Substitutions in a minibinder against a saposin B-type protein

The target is a saposin B-type domain-containing protein from Ovalentaria, possibly one domain of it.

Target sequence: FNPVCTLCMLFIKKLEALLPQNMTEDTIIKVMDEVCHLLPKSYKDQCDDFVEKYGAQIVEFLMSSAAPYTICSLLHLCLFEEKPAEGWSHVSYKQIWSFV

Starting binder sequence: MAKKKKLSSSDQEELVEFFKEQGELFREMVDFFRENNIDLGLTDEEIEAVLMAFEMLAETAKKGPISMPPIFIGAAAMVIFKDEYEEAKKAQ

The predicted pose of the binder on its target:
Amino acid sequence: FNPVCTLCMLFIKKLEALLPQNMTEDTIIKVMDEVCHLLPKSYKDQCDDFVEKYGAQIVEFLMSSAAPYTICSLLHLCLFEEKPAEGWSHVSYKQIWSFV
Amino acid sequence: MAKKKKLSSSDQEELVEFFKEQGELFREMVDFFRENNIDLGLTDEEIEAVLMAFEMLAETAKKGPISMPPIFIGAAAMVIFKDEYEEAKKAQ
């Protein structure tokens, strides 16, 4: 159980619920811009850099209806829990996040 | 070295407060939905996971810098939840 992984998957599920009707590249970009503006201003530049680096990939995966777990693993927020990786397994995530 | 922004301890404290505020707002939203018998679309387990995520993000921010992916996703989820909360308030 990884709370941040779960949060990411919930976010992606909500975005993908818009796919049949309203999901466009513009809609996804607007959400990302709103995210950066929500953060404390000292984090905005890092947020803009993150969106620049990963935004096109996230858009591409969403437009191709990639599974939420796949997108969240791209962001390094989820492990492949069905097939734990060697030393970077979900155990490491659970240890960090459970003990915070 | 490449140009870097140096985040101060007060910047980290702002991030801690940000995550605490988001967790509190999410609790407020959940209470509103339950009081008005509105389906949030989340299981009790998912609601608990969101609350735990904000708590963990705040606690991790107290200990030192956090990379942007978990910060981004904390804020991103709240952009959507806030929109749903505002829409629900209009429907009431």

All structures and binding effects described here are predicted by computation, not measured in a laboratory.

1. With A2N, I80V and D83K, the modelled interaction gets stronger. In binder helix 3, Asp83 sits near the target's like-charged Glu34, whereas Lys83 forms a salt bridge with it. Turning repulsion into attraction probably helps, although no substitution is tested alone. Binder Val80 keeps isoleucine's contacts with target Phe11 and Lys14 but loses Leu15, and position 2 makes no lasting contact either way. This candidate becomes the incumbent, the design on which further substitutions are made.

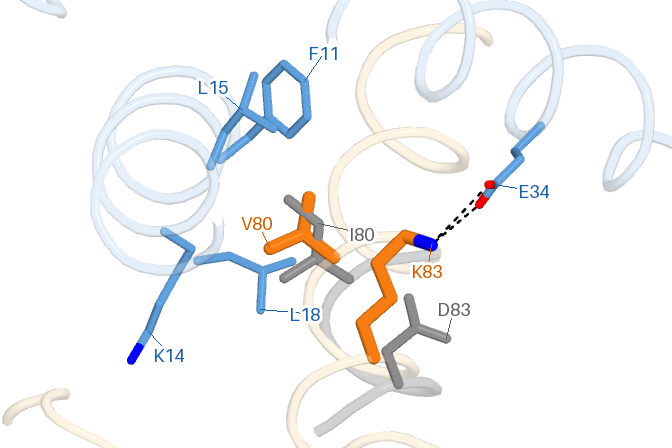
I80V and D83K near target Phe11, Lys14, Leu15 and Glu34, with old side chains gray, new ones orange and target residues blue. Dashes in these pictures mark polar contacts in a single prediction; only those that persist from model to model count as bonds in the text.

2. The predicted effect of F18L, E46T, A77L and V79Q is negative. In binder helix 1, Phe18 lies against target Leu38, Leu39 and Pro40, a patch the smaller leucine only grazes. Binder Thr46 loses glutamate's packing on target Leu10 and its salt bridge to Lys13. These losses seem to outweigh binder Leu77 reaching target Leu10 and Phe11, and binder Gln79 trading contact with target Val35 for a hydrogen bond to Glu34. The incumbent stays.

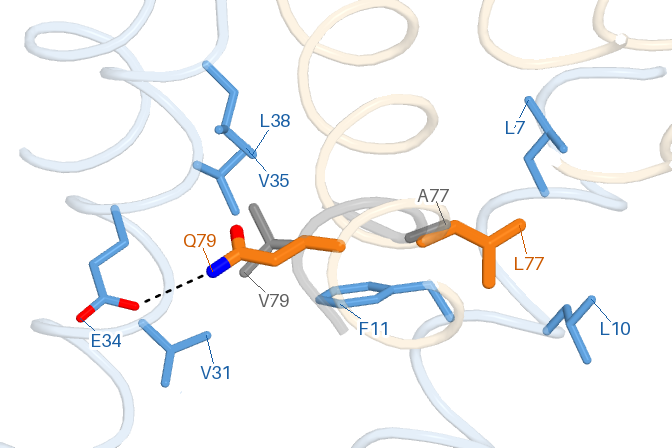
V79Q and A77L with target Leu7, Leu10, Phe11, Glu34, Val35 and Leu38.

3. L40F, L42V, A53S and S67G leave the modelled interaction about the same, and are not kept. In binder helix 2, Ser53 preserves alanine's packing on target Pro3, Val4 and Leu7 and adds hydrogen bonds to the backbone of the first two. Small losses may offset this: binder Val42 and Leu57 lose touch with target Lys14 and Val4, respectively.

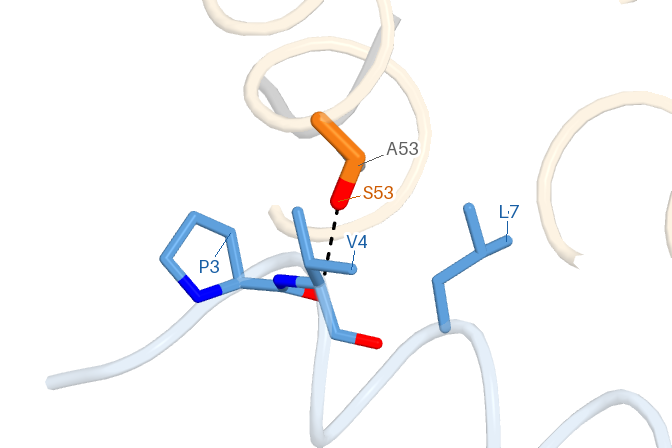
A53S beside target Pro3, Val4 and Leu7.

4. Combining E14Q, A53T, I71N and A75V makes the modelled interaction much weaker. Binder Gln14 loses glutamate's hydrogen bond to target Ser42, and polar Asn71 gives up isoleucine's packing on target Leu39 and Tyr43. Binder Thr53 hydrogen-bonds to the backbone of target Pro3 but loses Val4, perhaps because a branched side chain fits poorly. Binder Val75 gains contact with target Val35 and Leu38, yet the candidate is discarded.

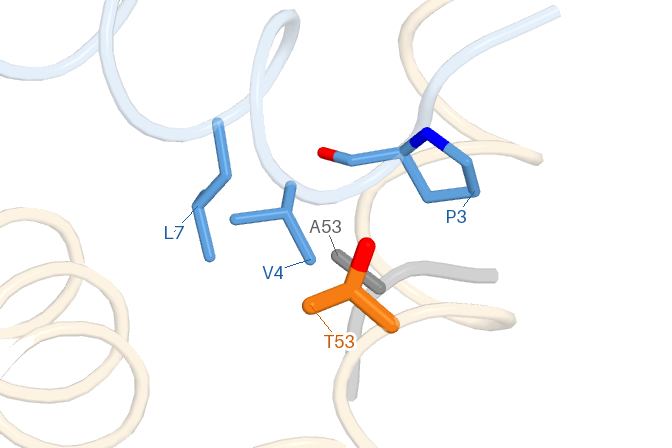
A53T beside target Pro3, Val4 and Leu7.

5. For A53L, I71W, F72K and A76F, the predicted effect is strongly negative. No reliable binding arrangement emerges, so only the old contacts offer clues. In helix 3, binder Phe72 occupies a hydrophobic pocket of target Met32, Val35, Cys47, Phe50 and Val51, where a charged lysine would be costly to bury. The other three substitutions add bulk at existing contacts and may cause crowding. The incumbent stands.

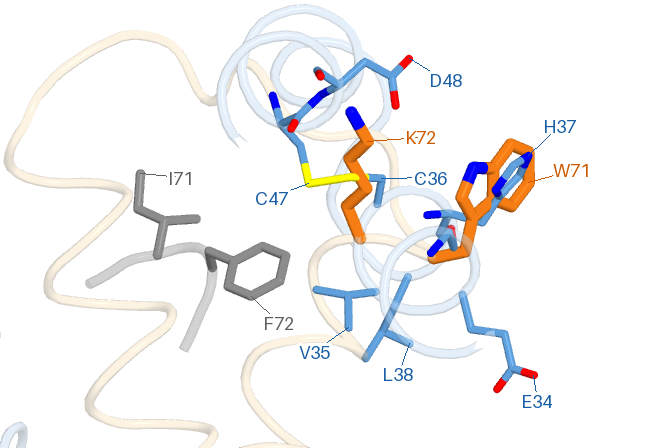
F72K and I71W overlaid on the incumbent's pose, with target Glu34, Val35, Leu38 and Cys47.

6. The modelled interaction gets stronger with L7S, T60Q, P65R and A76G. The substituted residues' contacts do not explain why: binder Ser7 loses leucine's packing on target Tyr43, Gly76 only brushes the target's Phe11 and Val35, where alanine packed, and positions 60 and 65 have no lasting contacts. Elsewhere, binder Asp11, Phe54 and Ile73 gain packing on target Tyr43, Leu7 and Leu75, respectively, so the helices may settle more snugly. All four substitutions enter the incumbent.

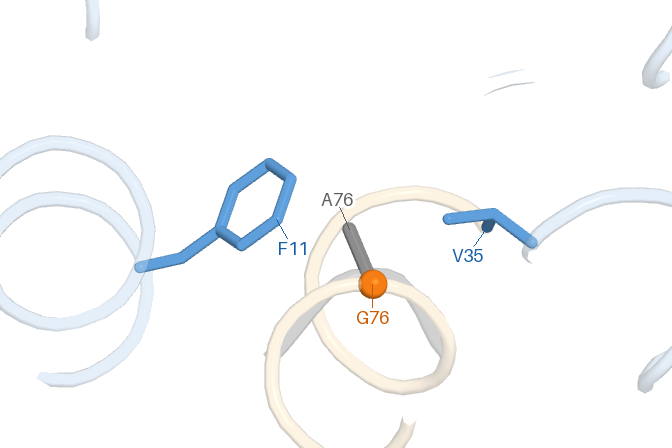
A76G next to target Phe11 and Val35.

7. K5V, L40F and I73V have a positive predicted effect. In the binder's N-terminal loop, Val5 packs against target Tyr43 and Gln46, where lysine had no stable contact. Beside it, binder Lys6 gains a backbone hydrogen bond to target Gln46, and Ser7 meets target Tyr43. Anchoring this loop may explain the gain. Binder Val73 loses target Leu75 but retains Leu7, Cys8, Phe11 and Leu77, while binder Phe40 keeps the backbone hydrogen bond to target Lys14. This candidate is the new incumbent.

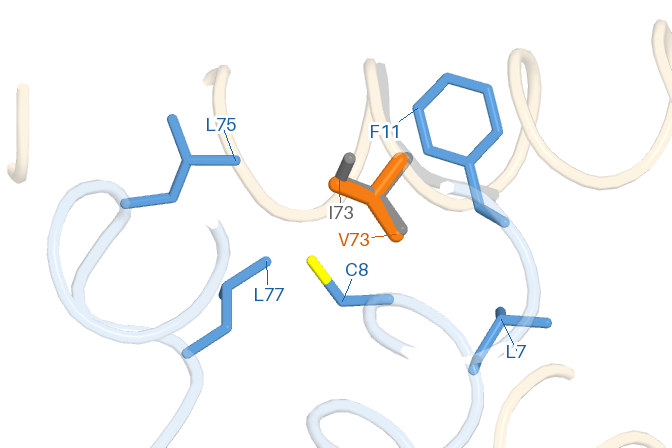
I73V among target Leu7, Cys8, Phe11, Leu75 and Leu77.

8. After Q22D, A75M, G76I and F81W, the modelled interaction is weaker. Binder Ile76 packs against target Phe11, Val31, Met32 and Val35, far more than glycine does, and binder Met75 adds target Val35. However, binder Lys6 and Asp11 lose their backbone hydrogen bonds to target Gln46 and Tyr43, respectively. Extra bulk on helix 3 may shift the binder, so more contact need not mean a better fit. Nothing is carried forward.

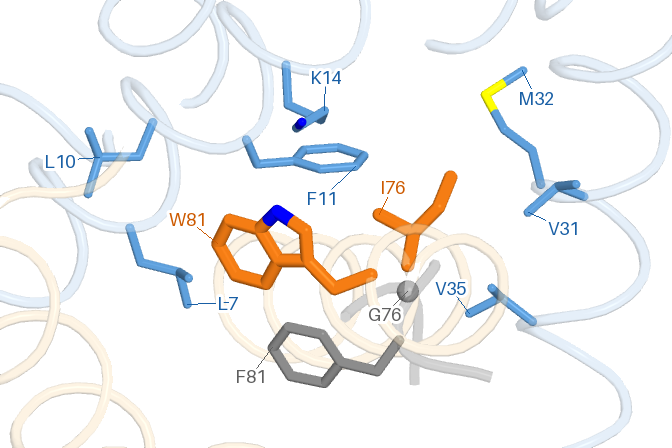
G76I and F81W with target Leu7, Phe11, Lys14, Val31, Met32 and Val35.

9. The predicted effect of F40I, F72Y and E84Y is roughly neutral. Binder Tyr72 keeps the ring's pocket contacts, adds target Cys36 and hydrogen-bonds to the backbone of Met32. Binder Tyr84 exchanges glutamate's salt bridge with target Lys14 for a hydrogen bond to its backbone and packing on Lys14 and Leu18. The pocket appears to accept either aromatic ring, but the incumbent remains.

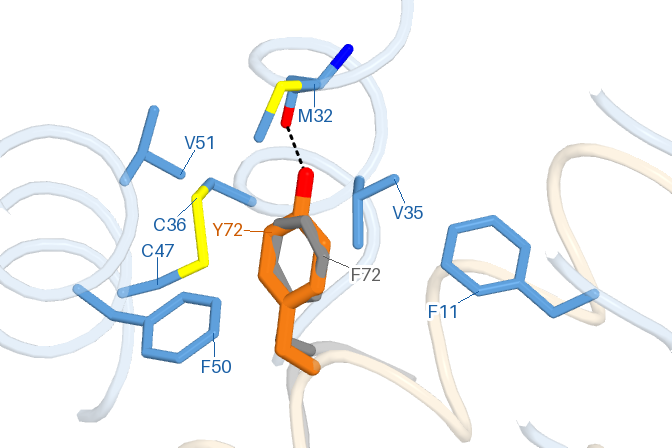
F72Y among target Phe11, Met32, Val35, Cys36, Cys47, Phe50 and Val51.

10. L57F, F72I, V80Q and K83M weaken the modelled interaction and are dropped. Binder Ile72 reaches only target Cys47 and Phe50, leaving much of the pocket unfilled. Binder Gln80 loses valine's contacts with target Leu15 and Leu18, and uncharged Met83 cannot pair with target Glu34. Any of these losses could outweigh binder Phe57's added contact with target Leu7.

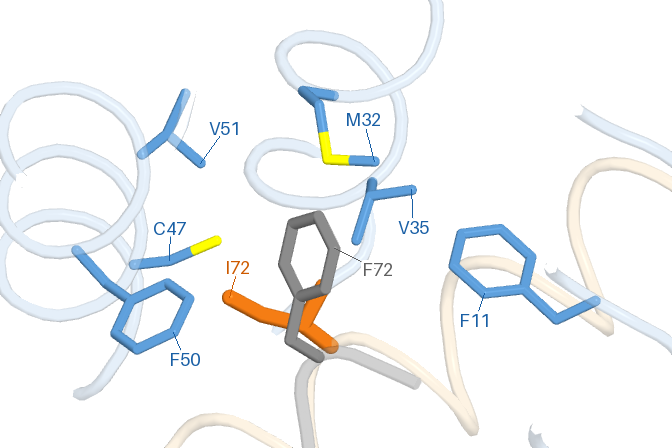
F72I with target Phe11, Met32, Val35, Cys47, Phe50 and Val51.

11. With F18H, A53V and G76N, the predicted effect is sharply negative, and the incumbent holds. The complex cannot be modelled with confidence. Plausibly, binder His18 is too polar to replace phenylalanine against target Leu38, Leu39 and Pro40, while binder Val53 and Asn76 crowd sites previously held by very small residues.

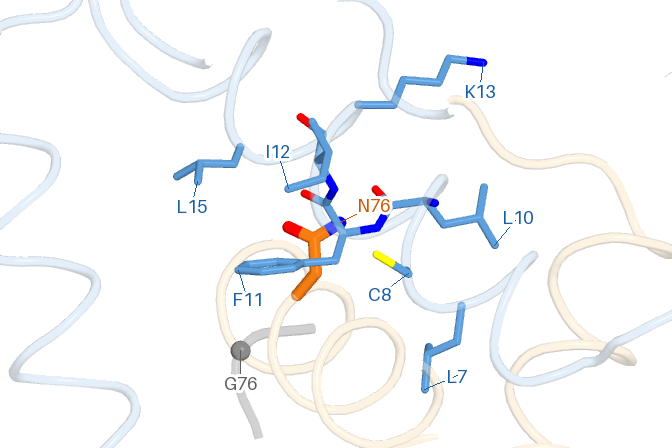
G76N overlaid on the incumbent's pose, with target Leu7, Cys8, Phe11 and Leu15.

12. The modelled interaction gets far weaker with E14V, E46W, P70I and F72L. Like isoleucine, binder Leu72 touches only target Cys47 and Phe50, suggesting that hydrophobicity is insufficient without a ring's reach. Binder Val14 cannot make glutamate's hydrogen bond to target Ser42. Binder Trp46 adds contact with target Thr6, and Ile70 meets target Leu77 just as proline does. The candidate is set aside.

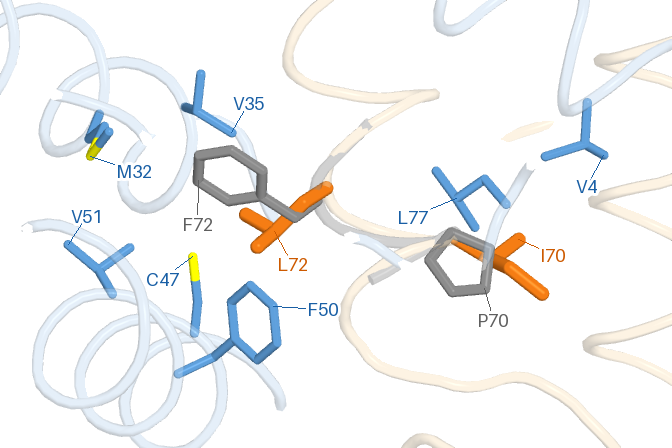
F72L and P70I with target Met32, Val35, Cys47, Phe50, Val51 and Leu77.

13. M1L, S9K and Q12R have little predicted effect. At the binder's N-terminus, Leu1 packs against target Phe50, Tyr54, Leu75 and His76, where methionine makes only glancing contact; why this brings no clear gain is unexplained. Binder position 9 still has no stable partner, and Arg12 retains the backbone hydrogen bond to target Tyr43. The incumbent is unchanged.

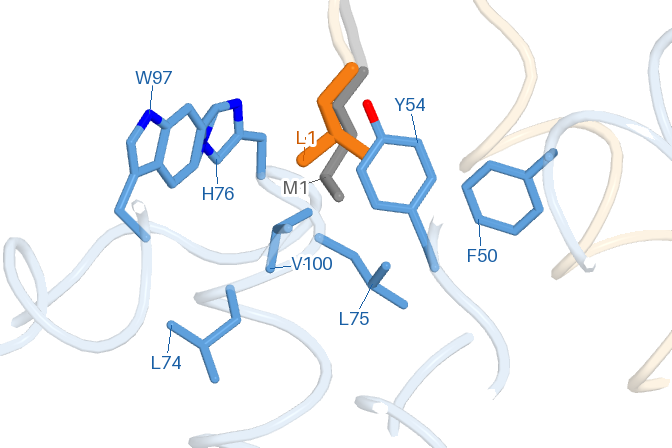
M1L near target Phe50, Tyr54, Leu75 and His76.

14. Under K6T, F40W and P69I, the modelled interaction holds about level. Binder Thr6 preserves the backbone hydrogen bond to target Gln46. In helix 3, binder Ile69 extends proline's contact with target Phe50 to Leu75 and Leu77. That gain may be cancelled by binder Trp40 losing its hydrogen bond to target Lys14 and binder Val73 losing target Leu7. None is adopted.

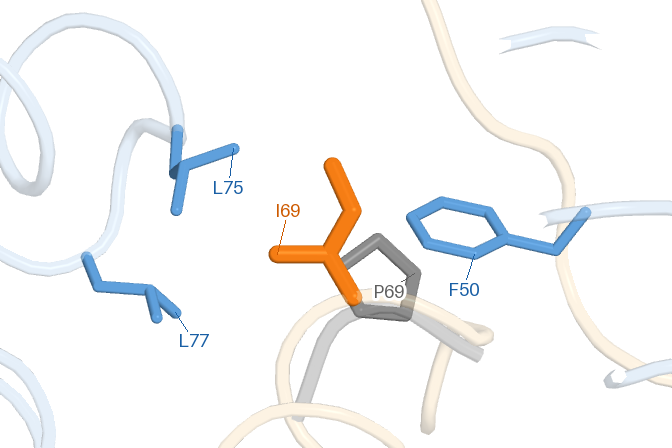
P69I against target Phe50, Leu75 and Leu77.

15. The predicted effect of G41L, M52Q and V73N is heavily negative, with no dependable pose for the complex. Binder Asn73 would put a polar amide where valine meets the target's hydrophobic Leu7, Cys8, Phe11 and Leu77. Binder Gln52 likewise replaces methionine against target Phe1 and Pro3, and losing Gly41 may strain a binder loop. The cause is uncertain, and the incumbent stays.

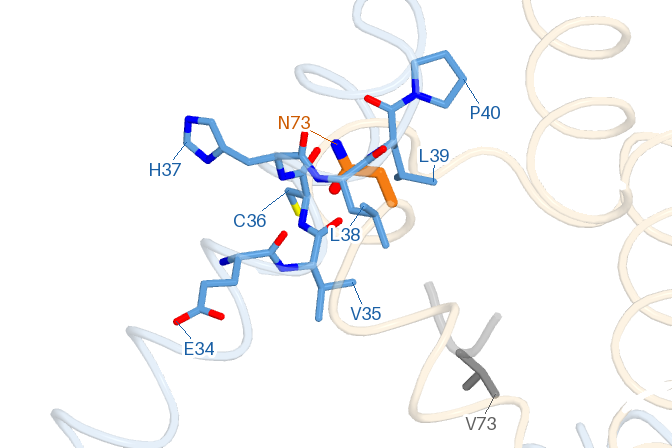
V73N overlaid on the incumbent's pose, with target Glu34, Val35, Leu38 and Leu39.

16. A49Q, I71F and E84I leave the modelled interaction essentially unchanged. Binder Gln49 adds target Pro3 to alanine's contacts with Phe1 and Thr6, and binder Ile84 swaps the salt bridge for packing on target Lys14 and Leu18. Meanwhile, binder Phe71 only skims target Leu39, and binder Val5 and Lys6 lose their contacts. Gains and losses appear to balance, so the incumbent is retained.

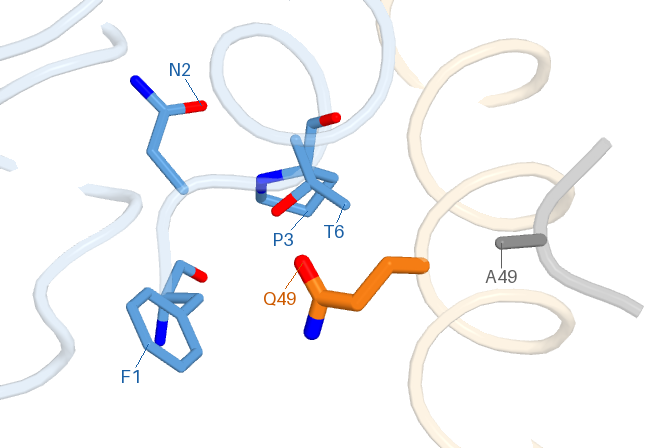
A49Q beside target Phe1, Asn2, Pro3 and Thr6.

The best design overall is candidate 7, which accumulates the substitutions of candidates 1, 6 and 7. Its modelled interaction is much stronger than the starting design's, and its interface is confidently predicted.

Final binder sequence: MNKKVKSSSSDQEELVEFFKEQGELFREMVDFFRENNIDFGLTDEEIEAVLMAFEMLAEQAKKGRISMPPIFVGAGAMVVFKKEYEEAKKAQ

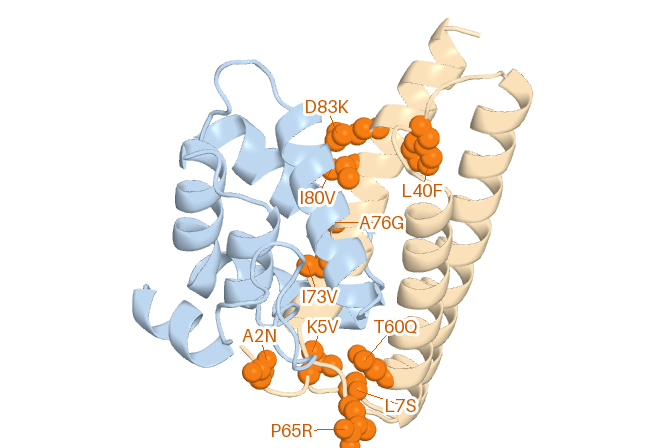
The whole final complex, with the target pale blue, the binder pale orange and side chains that differ from the start as orange spheres.

Because substitutions come in groups, the preferences of single positions are inferences. The predictions favor a hydrophobic core on binder helix 3: phenylalanine or tyrosine at 72 for the pocket between target Met32, Val35, Cys47 and Phe50, and valine or isoleucine at 73 and 80 against target Phe11. Close-fitting sites favor small residues: alanine or serine at binder 53, facing target Pro3, Val4 and Leu7, and glycine or alanine at binder 76.

Around that core, the predictions favor binder Phe18 on target Leu38, Leu39 and Pro40, binder Glu14 hydrogen-bonded to target Ser42, binder Lys83 paired with target Glu34, and binder Val5 against target Tyr43 and Gln46. Binder positions 40 and 84 appear tolerant. They disfavor aliphatic or charged residues at binder 72, polar ones at 71 and 73, bulk at 53 or 76, and a negative charge facing target Glu34.